Target, a bacterial ferredoxin: MPHQTHTSTAMNDCIQQCLACYTTCQQTALTHCLELGGEHVEPTHFRLMIDCAEVCRSAAALMANGSAFHAAQCVVCADICRACAESCKRVGDMDNCVQACERCAESCEAMASGGGRSATGHTAGTSARAS

Starting binder: MSELFRLIRELWRVAKRQVEAGGASEEIRALYKTADATHRVFQLFDGDLSQEALVIRILLGHFEKMLSRLSDTAESREARAIIREIIRYAARQQ

Backbone model:
Amino acid sequence: MPHQTHTSTAMNDCIQQCLACYTTCQQTALTHCLELGGEHVEPTHFRLMIDCAEVCRSAAALMANGSAFHAAQCVVCADICRACAESCKRVGDMDNCVQACERCAESCEAMASGGGRSATGHTAGTSARAS
Amino acid sequence: MSELFRLIRELWRVAKRQVEAGGASEEIRALYKTADATHRVFQLFDGDLSQEALVIRILLGHFEKMLSRLSDTAESREARAIIREIIRYAARQQ
């Protein structure tokens, strides 16, 4: 029993993907996007970049802390990462963010599914269709 | 309005005037593009960008790069002065 909290290999990978996505989106928004201007600072796109960075940081923290709410946060994180990746594809010259967001979203989706029949399972129909 | 946002707006205003007057150098036109994007982002968040150490450090680098791309000429003098003031202010937030 080496730890107080049991963190799976999958969860550790998800934490790392979230931290990578956080730093990639934050740095790219405040350097690359500010330098390019135009579509790269369009309000909807730029808010998605900042929102994605913030939710990824939060999801990583909840997983690392062993929070019972990490799976729910991963659902939100995956949704925002998918939206951010699509926005990055649309504006172009954002390949690093597209890749980071897609990897993070995939990992968060797996983490959310791995939550199984938890307290959130009371809304089974919603859980089965939501994603 | 925050002092950082006020200085960013002043930089944008100076660069905008120079480009609109015509005859601006490529350095000033590039400055205006970046200053305009920075100003629009700060307007979007009303100066409420995160106070995280990472955000402040990235912004310092952004303005240091902006300054380094401007030759020290009569044309650039006012913009360079404002950028130096921004850098000084942001560094104090560290």
């Amino acid at each position: 029993m080496p730890h107080q909290t049991h963190t799976s290999t999958a969860m550790n990978d998800c934490i790392q993907q979230c931290l990578a996505c956080y730093t990639t989106c934050q740095q790219t928004a405040l350097t690359h996007c500010l330098e390019l201007g135009g579509e790269h600072v369009e309000p909807t796109h730029f808010r998605l970049m900042i929102d994605c960075a913030e939710v990824c940081r939060s999801a990583a923290a909840l997983m690392a802390n062993g929070s019972a709410f990490h799976a729910a946060q991963c659902v939100v994180c995956a949704d925002i990462c998918r939206a951010c990746a699509e926005s990055c594809k649309r504006v172009g010259d954002m390949d690093n963010c597209v890749q980071a967001c897609e990897r993070c979203a995939e990992s968060c989706e797996a983490m959310a599914s791995g939550g199984g029949r938890s307290a959130t399972g009371h809304t089974a129909g919603t859980s089965a269709r939501a994603s | 309005m925050s002092e950082l946002f006020r200085l960013i707006r002043e930089l944008w205003r100076v660069a905008k005037r120079q480009v609109e007057a015509g005859g601006a150098s490529e350095e000033i036109r590039a400055l205006y593009k970046t200053a305009d994007a920075t100003h629009r982002v700060f307007q979007l968040f009303d100066g409420d960008l995160s106070q995280e150490a990472l955000v402040i450090r990235i912004l310092l680098g952004h303005f240091e790069k902006m300054l380094s791309r401007l030759s020290d000429t009569a044309e650039s003098r006012e913009a360079r002065a404002i950028i130096r003031e921004i850098i000084r202010y942001a560094a104090r937030q560290q």

All structures and binding changes here are computational predictions, not measurements.

## Round 1

Problem: In the binder's second helix, are leucine in place of Lys33 and isoleucine in place of Phe45 favourable for binding?

Solution: No, they are predicted to be highly unfavourable and are dropped. Phe45 rests against target Phe46 and Ile50, while Lys33 only grazes the target. The variant cannot be placed reliably, and neither mutation can be blamed alone.

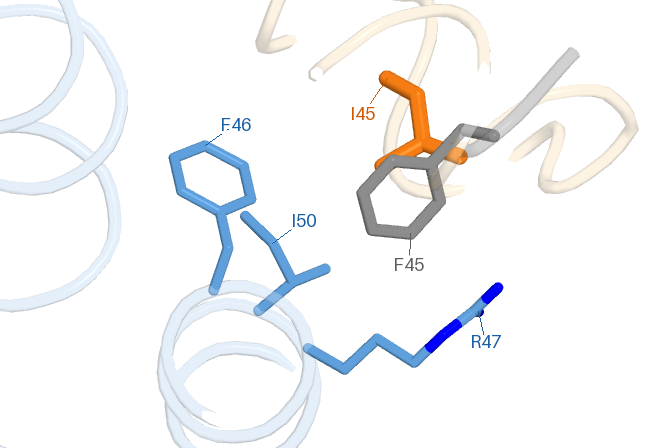
Isoleucine (orange) in place of Phe45 (gray), overlaid on the earlier pose beside target Phe46, Arg47 and Ile50 (blue). Here and below, any dashes link polar atoms that lie close in one sampled model; the text goes by what most predictions agree on, which may be fewer bonds.

## Round 2

Problem: Does the binder hold on more tightly with leucine in place of Phe45?

Solution: Seemingly not; its modelled grip stays similar, so Phe45 remains. Leucine only brushes target Phe46 and Arg47. A new salt bridge (binder Arg69 to target Glu35) may offset a lost one (binder Glu52 to target Arg57).

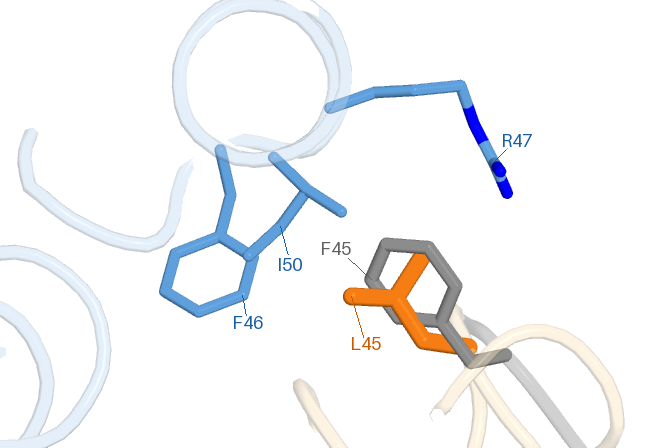
Leucine in place of Phe45, beside target Phe46, Arg47 and Ile50.

## Round 3

Problem: Would you expect isoleucine in place of His62, in the binder's third helix, to destabilise the complex?

Solution: Yes, severe destabilisation is predicted, so His62 stays. Histidine lies against target Leu34, whereas the variant has no dependable pose. A branched, nonpolar side chain may suit this site poorly.

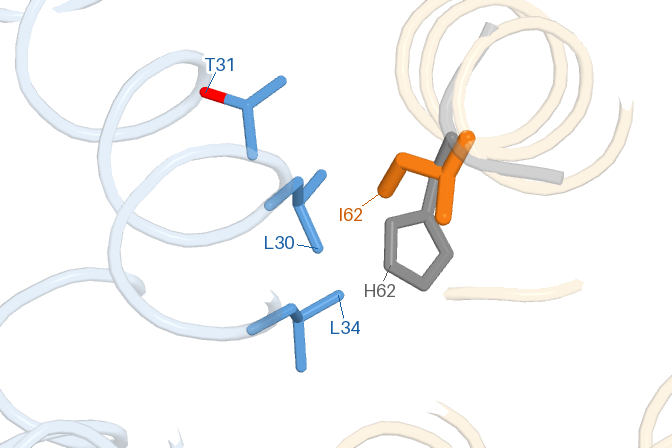
Isoleucine in place of His62, beside target Leu30, Thr31 and Leu34.

## Round 4

Problem: Do histidine in place of Phe45 and aspartate in place of His62 favour binding?

Solution: No, predicted binding is far worse, and both are discarded. No convincing pose emerges. Histidine may be too polar for target Phe46 and Ile50, or aspartate may repel target Glu35.

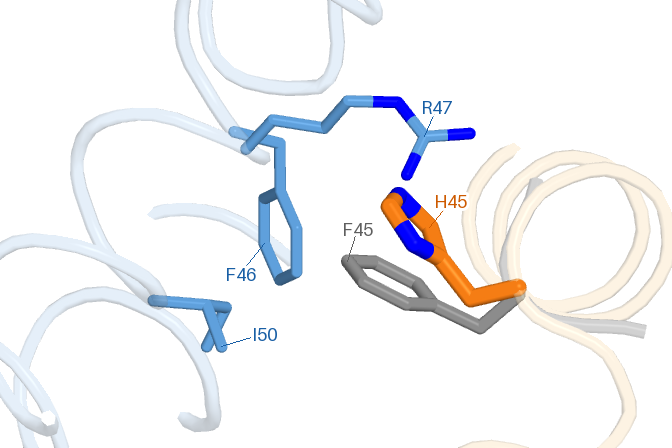
Histidine in place of Phe45, overlaid on the earlier pose beside target Phe46, Arg47 and Ile50.

## Round 5

Problem: Does the binder grip more tightly with threonine in place of Ala37 and methionine in place of Lys65?

Solution: Seemingly not; its computed grip loosens greatly, so the start remains the running best. The variant's pose is uncertain. Threonine may crowd target Leu34 and Val41, where alanine fits, and methionine cannot reproduce lysine's salt bridge to target Glu35.

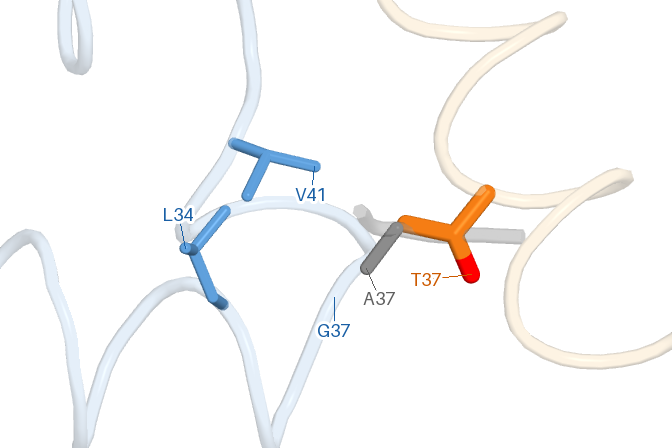
Threonine in place of Ala37, beside target Leu34, Gly37 and Val41.

## Round 6

Problem: Would tyrosine in place of Phe45 and glutamine in place of His62 destabilise the complex?

Solution: No, stabilisation is predicted, making this the running best. Tyrosine keeps the aromatic contact with target Phe46 and Ile50. Glutamine trades target Leu34 for Thr31 and hydrogen-bonds to target Glu35, while binder Glu52 gains a hydrogen bond to target Gln26. The flexible amide plausibly helps, though this round cannot separate the mutations.

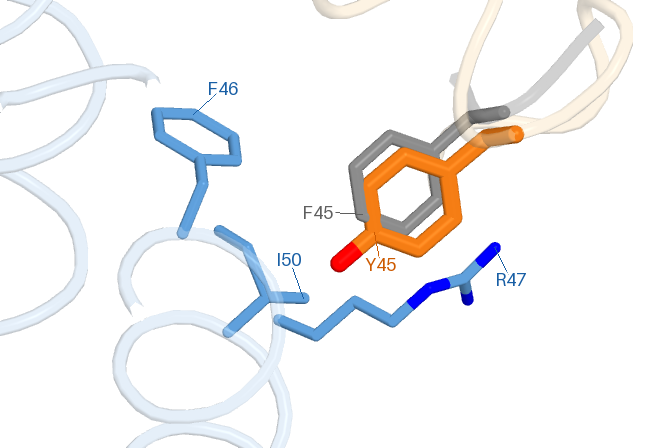
Tyrosine in place of Phe45, beside target Phe46, Arg47 and Ile50.

## Round 7

Problem: Is asparagine in place of Ser76, in the binder's fourth helix, favourable?

Solution: It is predicted to be neutral and is not kept. Neither residue makes lasting contact with the target.

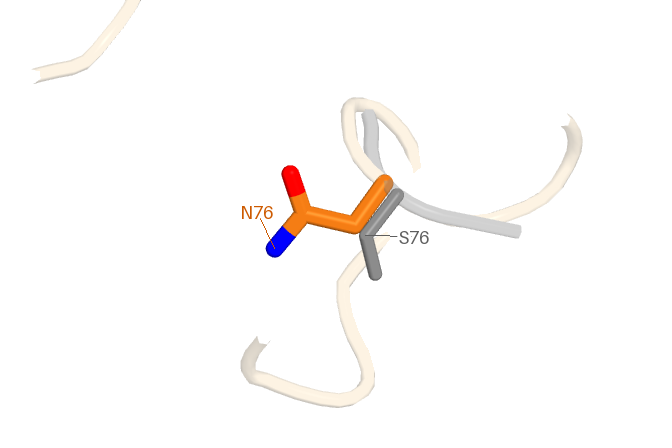
Asparagine in place of Ser76, with no target residue nearby.

## Round 8

Problem: Do isoleucine in place of Val55 and tyrosine in place of Gln62, both in the third helix, tighten the binder's hold?

Solution: Seemingly not; the modelled hold is far looser, and both are dropped. Isoleucine preserves valine's contacts with target Gln26 and Leu30. Tyrosine leans on target Leu34 and forfeits the hydrogen bond to target Glu35, a plausible cause. Hydrogen bonds to target Arg47 and Gln26 also disappear.

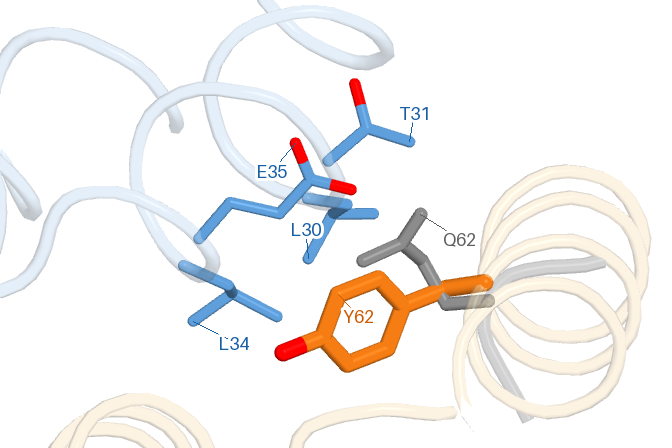
Tyrosine in place of Gln62, beside target Thr31, Leu34 and Glu35.

## Round 9

Problem: Would valine in place of the binder's Thr34 and leucine in place of Gln62 destabilise the complex?

Solution: Yes, the predicted loss is large, so neither stays. Valine meets target Glu35. Leucine touches target Leu34 and Glu35 but cannot supply glutamine's hydrogen bond, which may matter more. Binder Leu44 also leaves target Phe46 and Arg47.

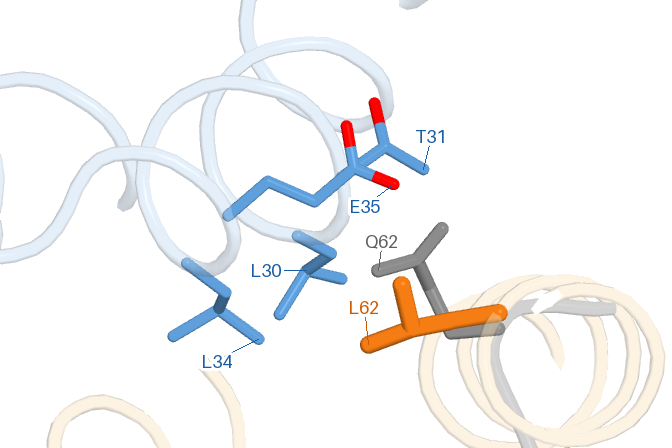
Leucine in place of Gln62, beside target Thr31, Leu34 and Glu35.

## Round 10

Problem: Is phenylalanine in place of Thr34, in the binder's second helix, favourable?

Solution: Yes, predicted binding improves, giving a new running best. Threonine scarcely reaches target Leu34 and Glu35, but the larger ring settles against both, probably burying more surface. Binder Thr38 now touches target Leu34, and Tyr45 reaches target Arg47 and Pro43, although binder Leu44 loses target Phe46 and Arg47.

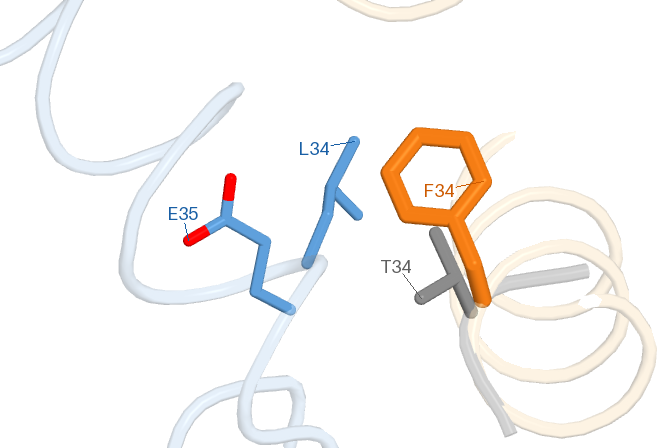
Phenylalanine in place of Thr34, beside target Leu34 and Glu35.

## Round 11

Problem: Does the binder hold more tightly with phenylalanine in place of Tyr45?

Solution: Seemingly yes; the computed grip tightens, and this becomes the running best. The ring still meets target Phe46, Arg47 and Ile50. Tyrosine's hydrogen bond to the backbone of target Pro43 goes, as does a salt bridge to target Arg57, so contacts alone do not explain the gain. Perhaps stripping water from the hydroxyl costs more than its bond repays.

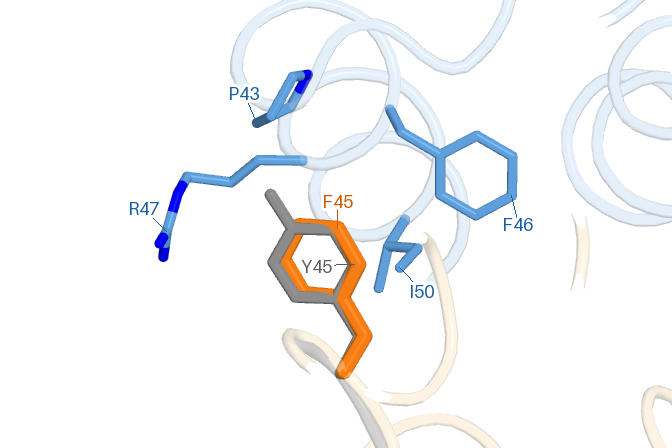
Phenylalanine in place of Tyr45, beside target Pro43, Phe46, Arg47 and Ile50.

## Round 12

Problem: Would valine in place of Ala15, in the binder's first helix, and aspartate in place of its loop residue Glu52 destabilise the complex?

Solution: No, predicted stability is about the same, and neither is kept. Position 15 has no steady target contact. Aspartate hydrogen-bonds to target Gln26 but remains near the like charge of target Glu54.

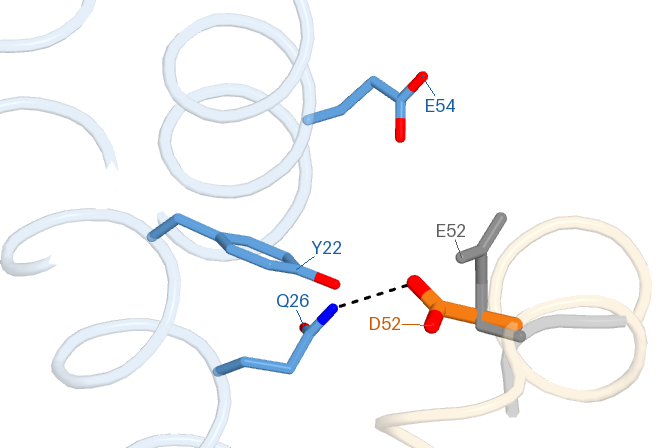
Aspartate in place of Glu52, beside target Tyr22, Gln26 and Glu54.

## Round 13

Problem: Is leucine in place of Gln51, in the same binder loop, favourable?

Solution: No, it is predicted to be very unfavourable, so Gln51 stays. Neither residue steadily touches the target, yet binder Asp48 loses target Ile50 and binder Leu54 loses target Tyr22. The effect may be indirect, through the loop's shape.

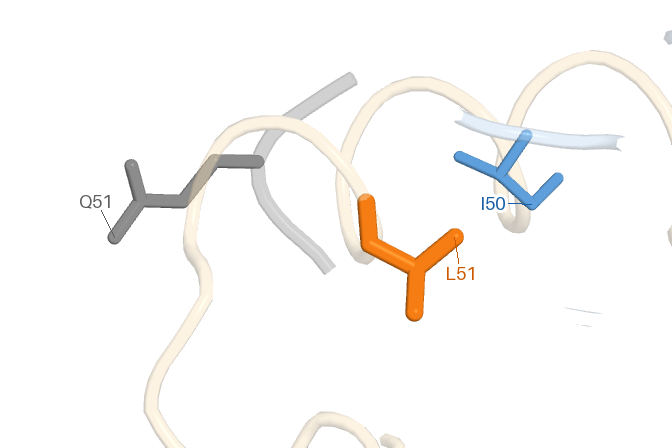
Leucine in place of Gln51 near target Ile50, with the earlier binder overlaid on the new pose.

## Round 14

Problem: Does aspartate in place of Glu52, alone, tighten the binder's grip?

Solution: Seemingly not; the modelled grip stays similar, and Glu52 remains. The shorter side chain avoids target Glu54 and hydrogen-bonds to target Gln26, apparently to little benefit.

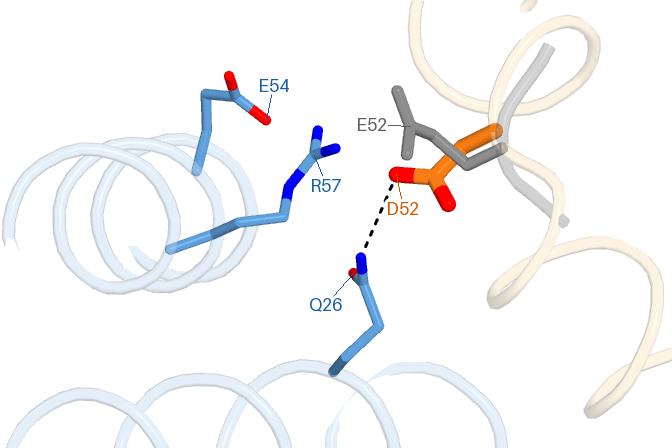
Aspartate in place of Glu52, beside target Gln26, Glu54 and Arg57.

## Round 15

Problem: Would asparagine in place of the binder's Ser76 and glutamate in place of its Ala81 destabilise the complex?

Solution: No, computed stability hardly changes, and neither is adopted. Both fourth-helix positions lack steady target contacts before and after.

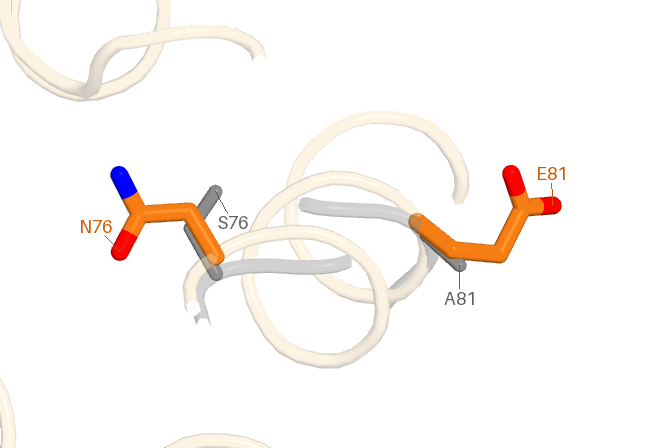
Asparagine in place of Ser76 and glutamate in place of Ala81, with no target residue nearby.

## Round 16

Problem: Are isoleucine in place of Leu54 and asparagine in place of Gln62 favourable in the binder's third helix?

Solution: No, predicted binding weakens, and both are dropped. Isoleucine only skims target Tyr22 and Gln26, where leucine sits snugly. Asparagine keeps glutamine's current hydrogen bond to the backbone of target Leu30 but misses target Thr31 and Glu35, probably because it is shorter. Either mutation could be responsible.

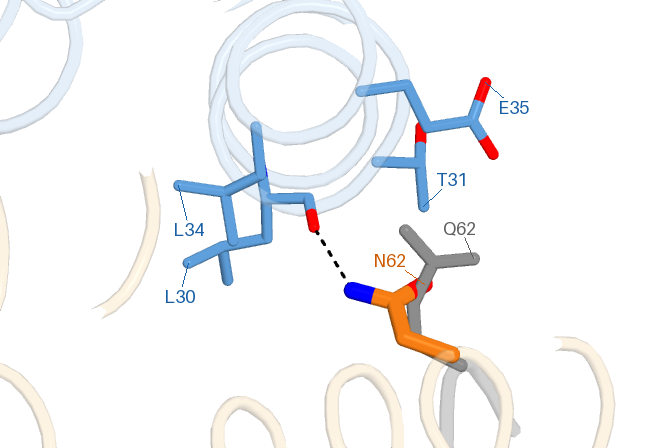
Asparagine in place of Gln62, beside target Leu30, Thr31 and Glu35.

## Round 17

Problem: Does the binder hold more tightly with glutamate in place of Arg84?

Solution: Seemingly not; its predicted hold is similar, so Arg84 stays. Neither charge engages the target from this fourth-helix site.

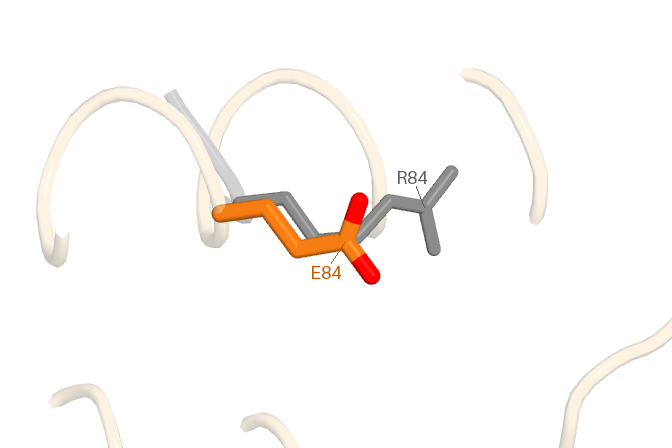
Glutamate in place of Arg84, with no target residue nearby.

## Round 18

Problem: Would methionine in place of Leu59, in the binder's third helix, destabilise the complex?

Solution: No, modelled stability is much the same, and Leu59 remains. Methionine's longer chain rests on target Leu30 and Leu34, which leucine merely grazes, but the added contact brings no evident gain.

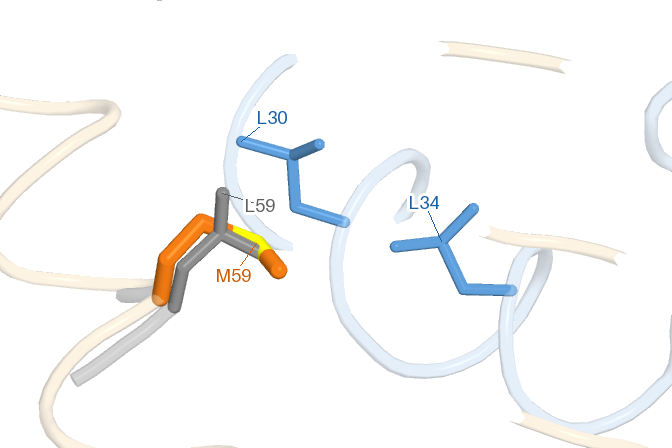
Methionine in place of Leu59, beside target Leu30 and Leu34.

## Round 19

Problem: Are tyrosine in place of Phe45 and glutamate in place of Leu49 favourable in the binder's second helix?

Solution: No, they are predicted to be strongly unfavourable and are discarded. Both original residues touch target Ile50, and the variant has no reliable pose. Since earlier designs accommodate tyrosine, a charge beside that nonpolar residue seems the likelier problem.

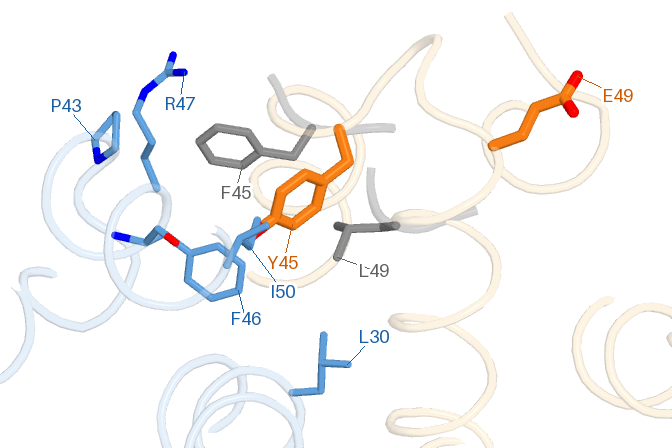
Tyrosine in place of Phe45 and glutamate in place of Leu49, overlaid on the earlier pose beside target Phe46, Arg47 and Ile50.

## What the predictions favour

The overall best, from round 11, is: MSELFRLIRELWRVAKRQVEAGGASEEIRALYKFADATHRVFQLFDGDLSQEALVIRILLGQFEKMLSRLSDTAESREARAIIREIIRYAARQQ

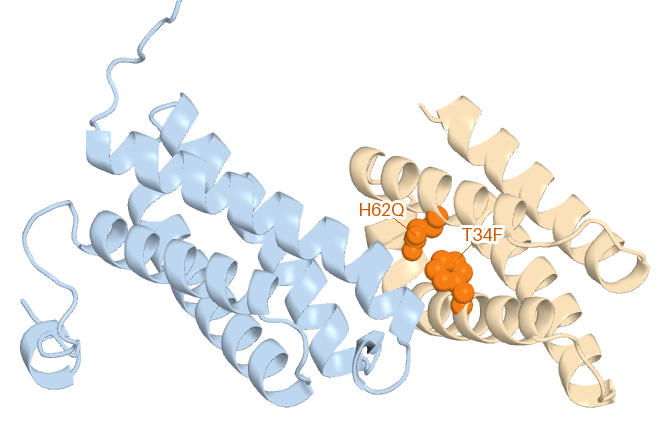
The final complex, with the target pale blue, the binder pale orange and side chains differing from the start as orange spheres.

With phenylalanine in place of Thr34 and glutamine in place of His62, this design is predicted to bind far better than the start.

In the binder's second helix, the predictions favour a largely nonpolar face: aromatic Phe34, small Ala37 and Val41 around target Leu34, and Phe45 and Leu49 against target Ile50. At position 45, phenylalanine beats tyrosine, while leucine is tolerated in the starting design.

In the third helix, they favour nonpolar Leu54, Val55 and Ile58 along target Tyr22, Gln26, Gln27 and Leu30. Binder Gln62 and Lys65 offer target Glu35 a long amide and a positive charge.

The predictions argue against leucine at binder position 51 and isoleucine at 62. Judging only from paired mutations, they also discourage leucine, tyrosine or shorter polar residues at 62, and a negative charge at 49. The mutations tried in the first and fourth helices make little difference.